Engineer: The target is an HTH cro/C1-type domain-containing protein from Echinicola: MEKEEFDIIKIKLSLIVYNCLYSNKLLFRTDRDLAVHNESSLASELGVRKATVTDLLYCKSLPSTKTIFLILNAFKISFSDFAKMFDKINDKEAIDHIKNISHKMDVLKNL

The starting antibody Fv, numbered sequentially along each chain, is: VH: QVQLVQSGAEVKKPGSSVKVSCKASGYSILMYPMHWVRQAPGQGLEWMGWIYLLKRKTQYNEKFKGRVTITADKSTSTAYMELSSLRSEDTAVYYCAREEFALAYWGQGTTVTVSS VL: DIQMTQSPSSLSASVGDRVTITCKASQNINNALAWYQQKPGKAPKSLISSANYLQSGVPSRFSGSGSGTDFTLTISSLQPEDFATYFCQQNLELPLTFGQGTKVEIK

In silico complex, binder last:
């Protein structure tokens, strides 16, 4: 198994999770009952520590199949929709995500 | 290459409706909110609303509530904005835009002219 | 709604000048402020997000500053291609709102 292929998978998953958190944070401005809208509330929904979500977002680990399904359930995303998003992420988007990850994490805290 | 390609210019009579399309390529329209922004001639930018297709959520500027409908079709990768009960002050260029930090990707714009 | 007020509404400057445009929000928007450049007949182009985060491909002569209610876009050395209208925009709350624009003209 090639190390670069697993790195790309981590990056694509991180990008999808980030975008879901970002979009949910925008929704949270007007829907204060939205359960999952930041790292902490995602961690609570998954039943994990906040650091586990942070590590996922920083591409530090490849999550298990179980964790991926828990994430999809937390965001109420069908597997079909996840696959469409995942397959459409190109290398440039993946590189840009990693390049910007620190800023993206700051945006999640402040927005 | 992310591209947003909009439908062509339209001339409409007052009281009619217009539906502008925005075809997205180079990414999944599920991943990013799509916004609609208009600009009347010589004027600033006015946010009309947004759709987050993954969650099937739409939100509209209250100024347009009741007249604007934003939809999208994931199978064709196309977003739509329909504005009804057109008035002469609705004459503007209508843009779709994808959000990432800011509105980073814009369609080319669709000129809608409302005149009798 | 959060009102965004830009000043000046227009300015004339020479190539090489330092240009400063201000944007004031009617309430605290933290750093949720973006800047756009628009040339005639074109869609806006994103320059800056989060008050000071320069977008990819934007020349380093562009910079943003401020937080809370008062924000500034600075062009350190104006170039002929910077001849455009500039807008600020808040994205803390819906509806998203824009400043009325600042037209930068060459003398």
């Amino acid at each position: 198994m090639e190390k670069e292929e697993f790195d790309i998978i981590k990056i694509k998953l991180s990008l999808i999770v980030y975008n879901c958190l970002y979009s949910n944070k925008l929704l949270f401005r007007t829907d204060r009952d939205l359960a999952v809208h930041n790292e902490s509330s995602l961690a609570s929904e998954l039943g994990v520590r906040k650091a586990t979500v942070t590590d996922l977002l920083y591409c530090k680990s490849l999550p298990s199949t179980k964790t991926i399904f828990l994430i999809l359930n937390a965001f109420k995303i069908s597997f079909s929709d996840f696959a469409k998003m995942f397959d459409k992420i190109n290398d440039k988007e993946a590189i840009d995500h990693i390049k910007n990850i620190s800023h993206k994490m700051d945006v999640l805290k402040n927005l | 290459q992310v591209q947003l390609v909009q439908s062509g210019a339209e001339v409409k009579k007052p009281g009619s409706s217009v539906k502008v399309s925005c075809k997205a390529s180079g990414y999944s329209i599920l991943m990013y909110p799509m916004h609609w922004v208009r600009q009347a001639p010589g004027q600033g930018l006015e946010w009309m609303g947004w759709i987050y297709l993954l969650k099937r959520k739409t939100q509209y500027n209250e100024k347009f509530k009741g007249r604007v409908t934003i939809t999208a079709d994931k199978s064709t990768s196309t977003a739509y904005m329909e504005l009804s009960s057109l008035r002469s002050e609705d004459t503007a260029v209508y843009y779709c835009a994808r959000e990432e930090f800011a509105l980073a990707y814009w369609g080319q714009g669709t000129t809608v002219t409302v005149s009798s | 709604d959060i009102q965004m007020t830009q000043s000046p509404s227009s300015l004339s400057a020479s190539v090489g000048d330092r240009v400063t445009i201000t944007c004031k929000a009617s309430q605290n928007i933290n750093n949720a402020l973006a800047w756009y450049q628009q040339k005639p007949g074109k869609a806006p182009k994103s320059l800056i997000s989060s008050a000071n985060y320069l977008q990819s491909g934007v020349p380093s002569r562009f910079s943003g500053s401020g937080s809370g209610t008062d924000f500034t876009l600075t062009i350190s050395s104006l170039q002929p291609e910077d001849f455009a209208t500039y807008f600020c925009q808040q994205n803390l709350e819906l509806p998203l709102t824009f400043g009325q624009g600042t037209k930068v003209e060459i003398k």

Analyst: All structures and binding effects here are computed, not measured.

Engineer: Is the antibody predicted to bind better with heavy-chain K55S, E100D and F101E plus light-chain N91L? Originally, Lys55 hydrogen-bonds to target Phe75's backbone, Glu100 grazes target Lys104, Phe101 lies against target Asn100, His103, Lys104 and Val107, and Asn91's backbone bonds to target Arg29.

Analyst: No, predicted binding is far worse. No reliable pose emerges, so the cause is unclear.

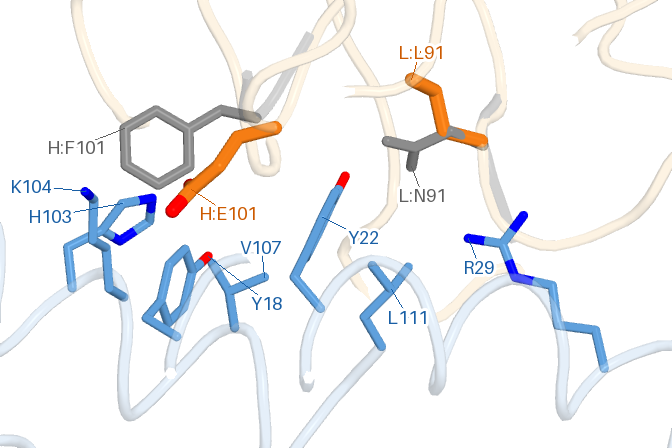
Heavy-chain F101E and light-chain N91L overlaid on the earlier pose near target Arg29, His103 and Val107, with old side chains gray, new ones orange and target residues blue. Only one of the repeated predictions is pictured each time, with dashes for its possible hydrogen bonds; some don't hold up in repeat predictions, and the text doesn't count them.

Engineer: Do heavy-chain L30W and L54I with light-chain S50Q and Y53H improve modelled recognition? Both leucines touch target Met85, while Ser50 and Tyr53 hydrogen-bond to target His103 and Asn100, respectively.

Analyst: No, predicted recognition worsens sharply, with no trustworthy pose to show which mutation is responsible.

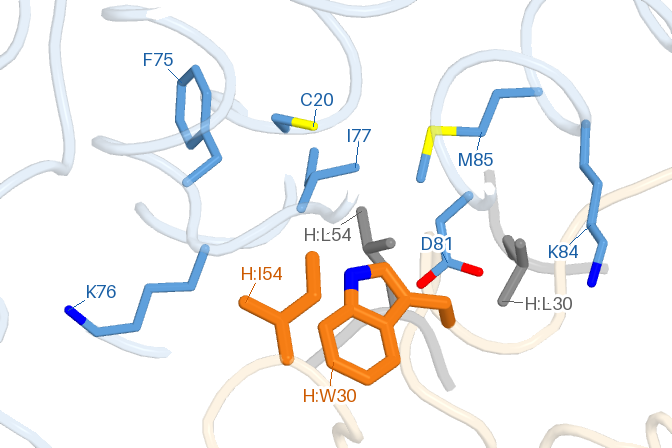
Heavy-chain L30W and L54I near target Ile77, Asp81 and Met85.

Engineer: Should heavy-chain L54F with light-chain N31H, S49D and Y53N enter affinity maturation? Leu54 touches target Ile77 and Met85, Asn31 and Ser49 graze target Asn110 and His103, respectively, and Tyr53 bonds to target Asn100.

Analyst: Optional; predicted binding seems unaffected, so the template stays. The pose shifts, placing Phe54 against target Ser23. Asp49 and Asn53 both hydrogen-bond to target His103, perhaps offsetting the lost contacts.

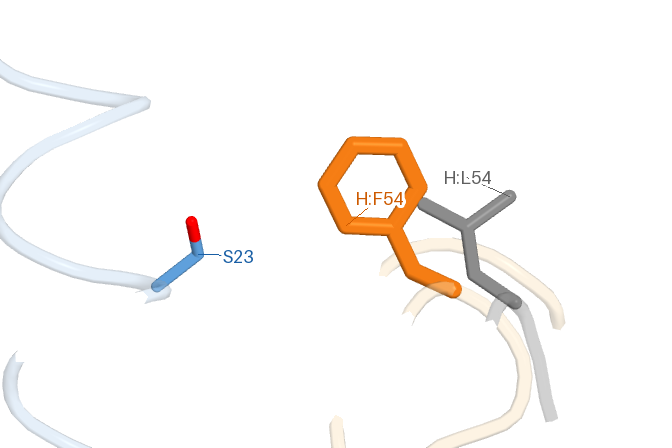
Heavy-chain L54F near target Ser23, with the old binder overlaid on the new pose.

Engineer: Would heavy-chain K55N compromise the predicted hold? The lysine bonds to target Phe75's backbone.

Analyst: Unlikely; the modelled hold stays about the same. Asn55 hydrogen-bonds to target Asn24 and touches Leu27, apparently an even trade.

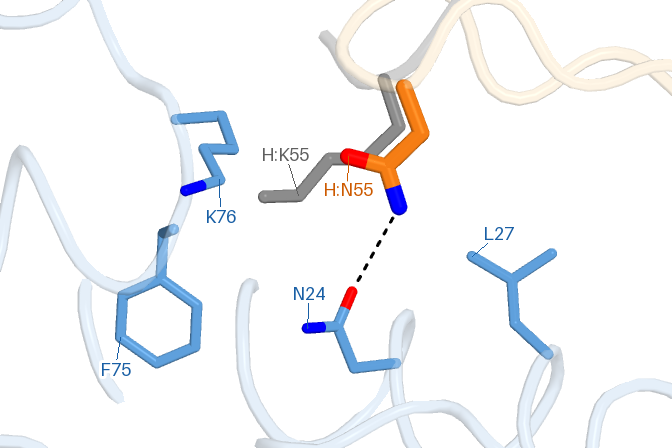
Heavy-chain K55N near target Asn24, Leu27 and Phe75.

Engineer: Is computed binding better with light-chain Y53L? The tyrosine bonds to target Asn100 and rests against His103.

Analyst: No, it is predicted to be worse. Leucine still touches target His103 but has no hydroxyl to offer Asn100, suggesting that hydrogen bond matters.

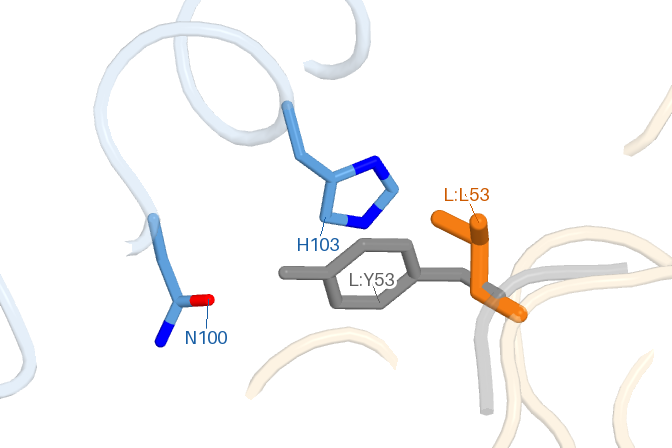
Light-chain Y53L near target Asn100 and His103.

Engineer: Are light-chain A32Q and N91L expected to improve recognition? Ala32 has no stable contact, and Asn91's backbone bonds to target Arg29.

Analyst: No; computed recognition is essentially unaffected. Gln32 only brushes target Asn110 and Leu111. Leu91 keeps the backbone bond, which apparently doesn't need the asparagine side chain.

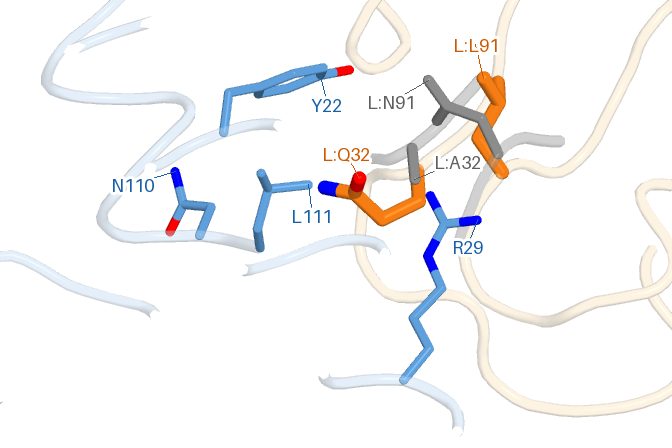
Light-chain N91L and A32Q near target Arg29, Asn110 and Leu111.

Engineer: Should heavy-chain E99D go into affinity maturation? The glutamate touches and hydrogen-bonds to target Tyr22.

Analyst: Yes; it seems to boost predicted binding, and this variant becomes the template. Asp99 keeps both interactions. Heavy-chain Val2 and Glu100 now nestle against target Glu93 and Lys104, respectively, and light-chain Ser49 bonds to target His103. The shorter acid may let the surfaces settle closer.

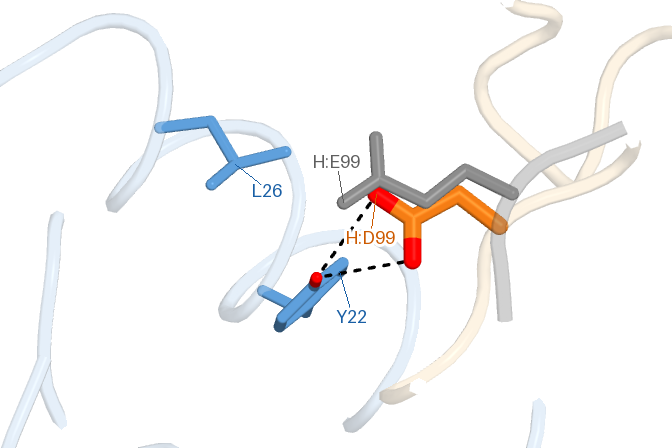
Heavy-chain E99D near target Tyr22 and Leu26.

Engineer: Would light-chain Y53N compromise this template's modelled hold? Tyr53 touches target Asn100 and His103, hydrogen-bonding to the former.

Analyst: Yes, the predicted hold weakens greatly. Asn53 bonds to target His103 instead, and heavy-chain Phe101 loses contact with both target residues. Asparagine is probably too short to reach target Asn100. Its earlier tolerance came with other mutations and a shifted pose.

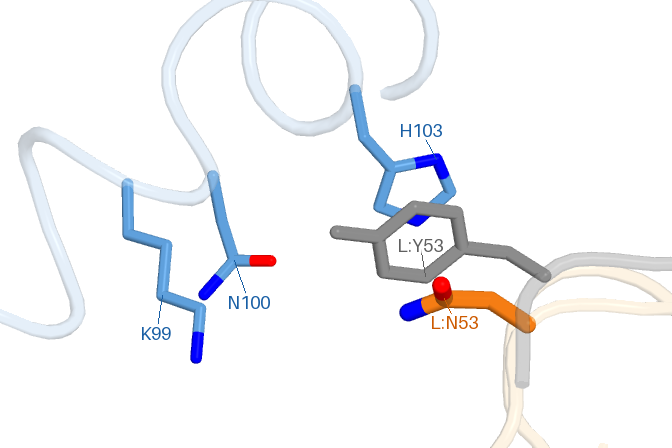
Light-chain Y53N near target Lys99, Asn100 and His103.

Engineer: Is the antibody predicted to bind better with heavy-chain Y27K and L54Y? Tyr27 skims target Lys88 and Glu93, and Leu54 touches target Ile77 and Met85.

Analyst: No, modelled binding is far worse. Lys27 forms a salt bridge with target Glu93, and Tyr54 additionally reaches target Cys20 and Phe75. However, heavy-chain Val2 loses target Glu93 and heavy-chain Ser28 loses target Met85. These contacts don't explain so large a drop.

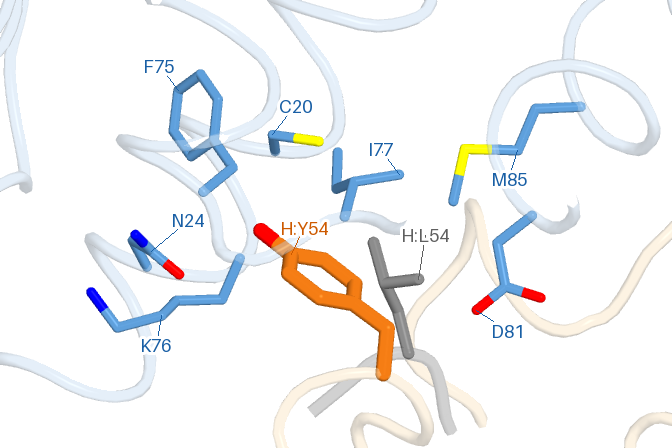
Heavy-chain L54Y near target Cys20, Phe75, Ile77 and Met85.

Engineer: Do heavy-chain S28Q, L30Y and Y32H with light-chain L92Y improve computed recognition? Ser28 and Leu30 share target Met85, Tyr32 engages target Asn19 and Glu93, and Leu92's backbone bonds to target Arg29.

Analyst: No, predicted recognition worsens greatly. Gln28 loses target Met85, Tyr30 loses target Asp81, His32 has no steady partner, and Tyr92 touches target Arg29 without the bond. Heavy-chain Met31 also loses target Leu15 and Ile89, so the combination may unseat the first heavy-chain loop.

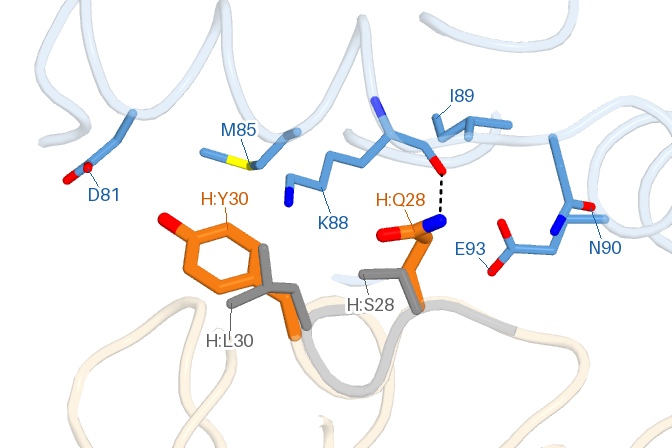
Heavy-chain S28Q and L30Y near target Asp81, Met85 and Lys88, with the old binder overlaid on the new pose.

Engineer: Should heavy-chain P33R and F101Y enter affinity maturation? Pro33 grazes target Ser23 and Leu26, and Phe101 covers target Asn100, His103, Lys104 and Val107.

Analyst: Optional; computed binding seems unaffected. Arg33 bonds to target Ser23 and touches Tyr22, but heavy-chain Asp99 loses that tyrosine, and Tyr101 keeps only target His103 and Val107. Gains and losses plausibly cancel.

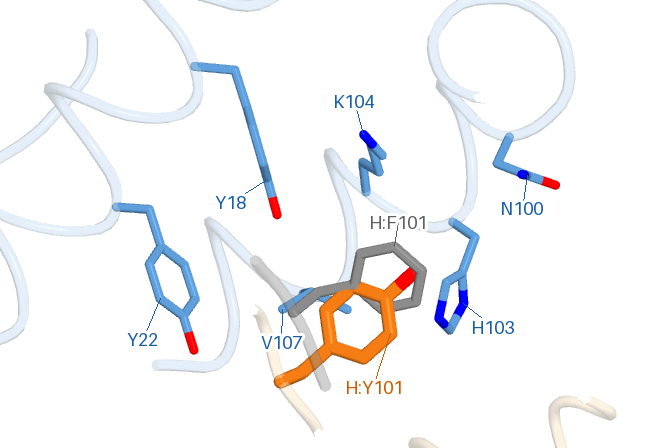
Heavy-chain F101Y near target Tyr22, His103 and Val107.

Engineer: Would light-chain A32Q alone compromise the predicted hold? The alanine still lacks a steady contact.

Analyst: Unlikely; the expected hold is about the same. Gln32 reaches target Leu111 while light-chain Leu92 loses its bond to target Arg29, possibly balancing out.

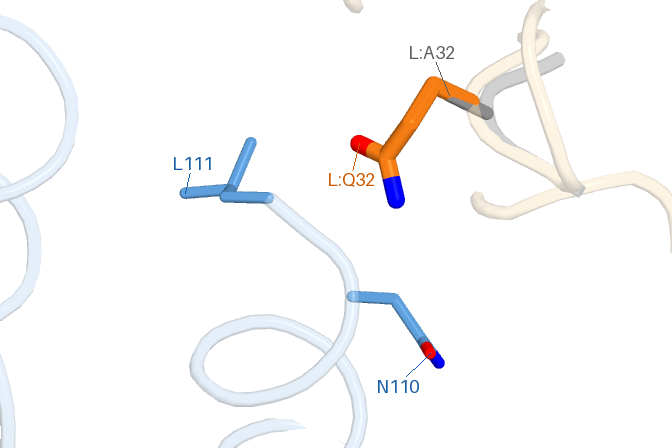
Light-chain A32Q near target Asn110 and Leu111.

Engineer: Is modelled binding better with heavy-chain S28D? The serine sits against target Met85 and Lys88.

Analyst: No, it is predicted to be about the same. Asp28 keeps both and adds a salt bridge to target Lys84. That pairing may only repay the cost of stripping water from the charges.

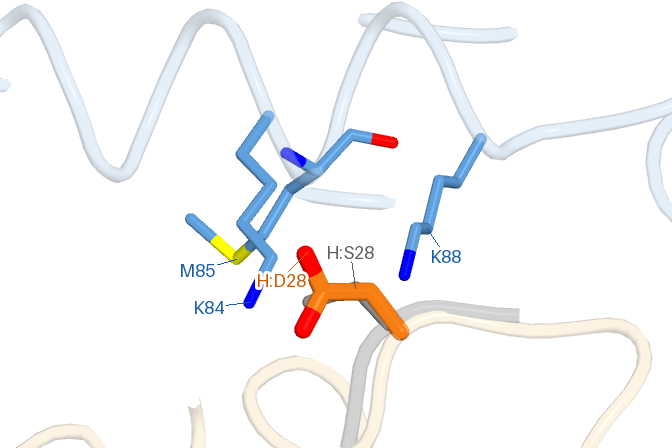
Heavy-chain S28D near target Lys84, Met85 and Lys88.

Engineer: Are heavy-chain L54I and F101G expected to improve recognition? Leu54 meets target Ile77 and Met85, and Phe101 lies along the target helix from Asn100 to Val107.

Analyst: Yes, predicted recognition improves, making this the template. Ile54 keeps the same partners. Gly101 gives up the ring's contacts but bonds through its backbone to target Tyr22, and heavy-chain Tyr52 gains a bond to target Asn24. Glycine's flexibility may help the loop fit, though neither mutation is isolated.

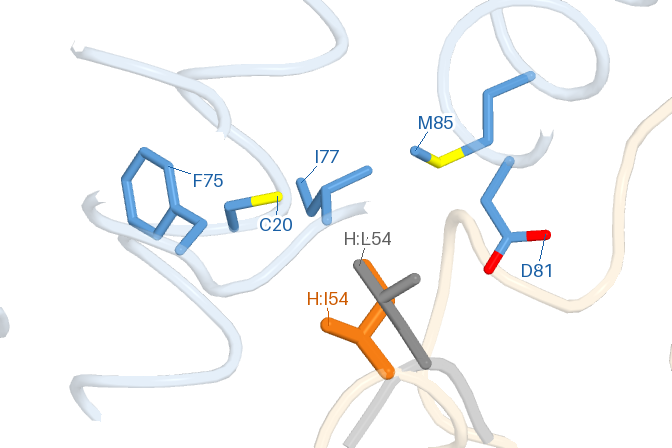
Heavy-chain L54I near target Ile77 and Met85.

Engineer: Should heavy-chain S28A, Y52F and G101L with light-chain Y53H enter affinity maturation? Ser28 touches target Met85 and Lys88, while Tyr52, Gly101 and Tyr53 hydrogen-bond to target Asn24, Tyr22 and Asn100, respectively.

Analyst: No; they seem to undermine predicted binding. Ala28 trades target Lys88 for Lys84, Phe52 gains target Leu26, Leu101 reaches target Lys104 and Val107, and His53 retains only target His103. All three hydrogen bonds vanish, probably outweighing the added packing.

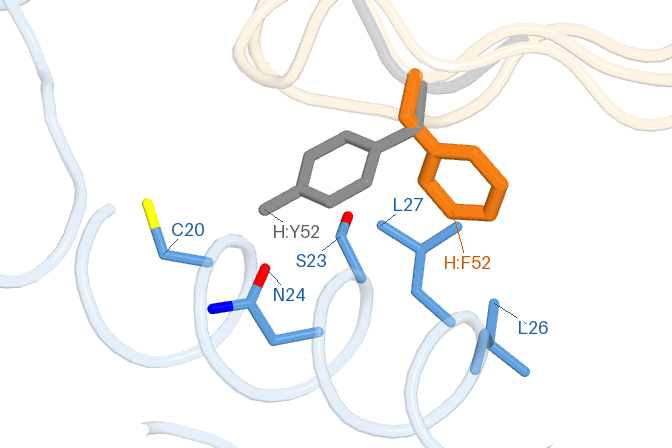
Heavy-chain Y52F near target Ser23, Asn24, Leu26 and Leu27.

Engineer: Would heavy-chain P33I, I54L and K55N with light-chain A32Q compromise the computed hold? Pro33 touches target Ser23, Ile54 meets target Ile77 and Met85, Lys55 now rests on target Leu27, and Ala32 has no stable partner.

Analyst: Unlikely; the hold is predicted to tighten, and this becomes the template. Ile33 adds target Leu26, Leu54 keeps only target Ile77, Asn55 adds a bond to target Asn24, and Gln32 brushes the target's C-terminus. Heavy-chain Lys57 gains a salt bridge to target Asp31. Since K55N and A32Q are each neutral on earlier templates, Ile33's hydrophobic packing is a plausible contributor, but it is never isolated.

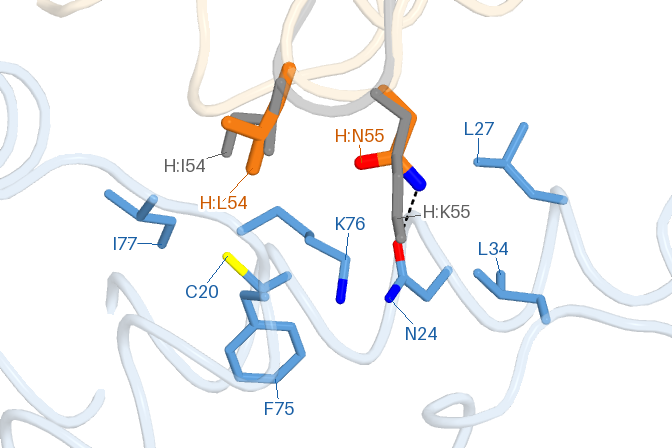
Heavy-chain I54L and K55N near target Asn24, Leu27 and Ile77.

Engineer: Is the antibody predicted to bind better with heavy-chain W50Y, Y52T, K57I and R98H? Trp50 touches target Leu26, Tyr52 covers target Ser23 and Leu27, and Lys57 and Arg98 pair with target Asp31 and Glu93, respectively.

Analyst: No, modelled binding is worse. Tyr50 and Thr52 hardly reach the target, Ile57 keeps only target Leu27, and His98 has no lasting contact. Thinner packing and two lost salt bridges are likely causes.

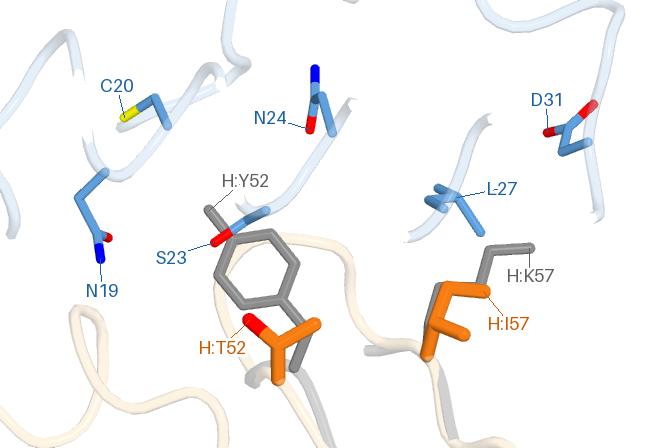
Heavy-chain Y52T and K57I near target Ser23, Leu27 and Asp31.

Engineer: Which design is best overall?

Analyst: The template carrying heavy-chain P33I, K55N, E99D and F101G with light-chain A32Q, predicted to bind far better than the start: VH: QVQLVQSGAEVKKPGSSVKVSCKASGYSILMYIMHWVRQAPGQGLEWMGWIYLLNRKTQYNEKFKGRVTITADKSTSTAYMELSSLRSEDTAVYYCARDEGALAYWGQGTTVTVSS VL: DIQMTQSPSSLSASVGDRVTITCKASQNINNQLAWYQQKPGKAPKSLISSANYLQSGVPSRFSGSGSGTDFTLTISSLQPEDFATYFCQQNLELPLTFGQGTKVEIK

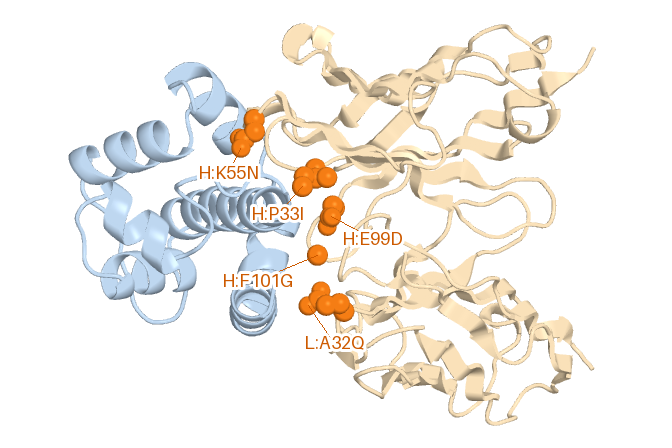
The final complex, with the target pale blue, the binder pale orange and side chains differing from the start as orange spheres.

Engineer: What does this target want from a binder?

Analyst: The predictions favor hydrophobic and aromatic side chains on two patches. Heavy-chain Leu30, Met31 and Leu54 cover target Ile16, Ile77, Met85 and Ile89, while heavy-chain Ile33, Trp50 and Tyr52 cover target Ser23, Leu26 and Leu27.

They also favor well-placed polar groups: the short heavy-chain Asp99 and flexible Gly101 at target Tyr22, light-chain Tyr53 at target Asn100, and positive heavy-chain Lys57 and Arg98 opposite target Asp31 and Glu93.

They argue against replacing light-chain Tyr53 alone and, from combined mutations only, against crowding the first heavy-chain loop or stripping the second loop's aromatics together with those salt bridges. Extra contacts alone do not ensure better predicted binding.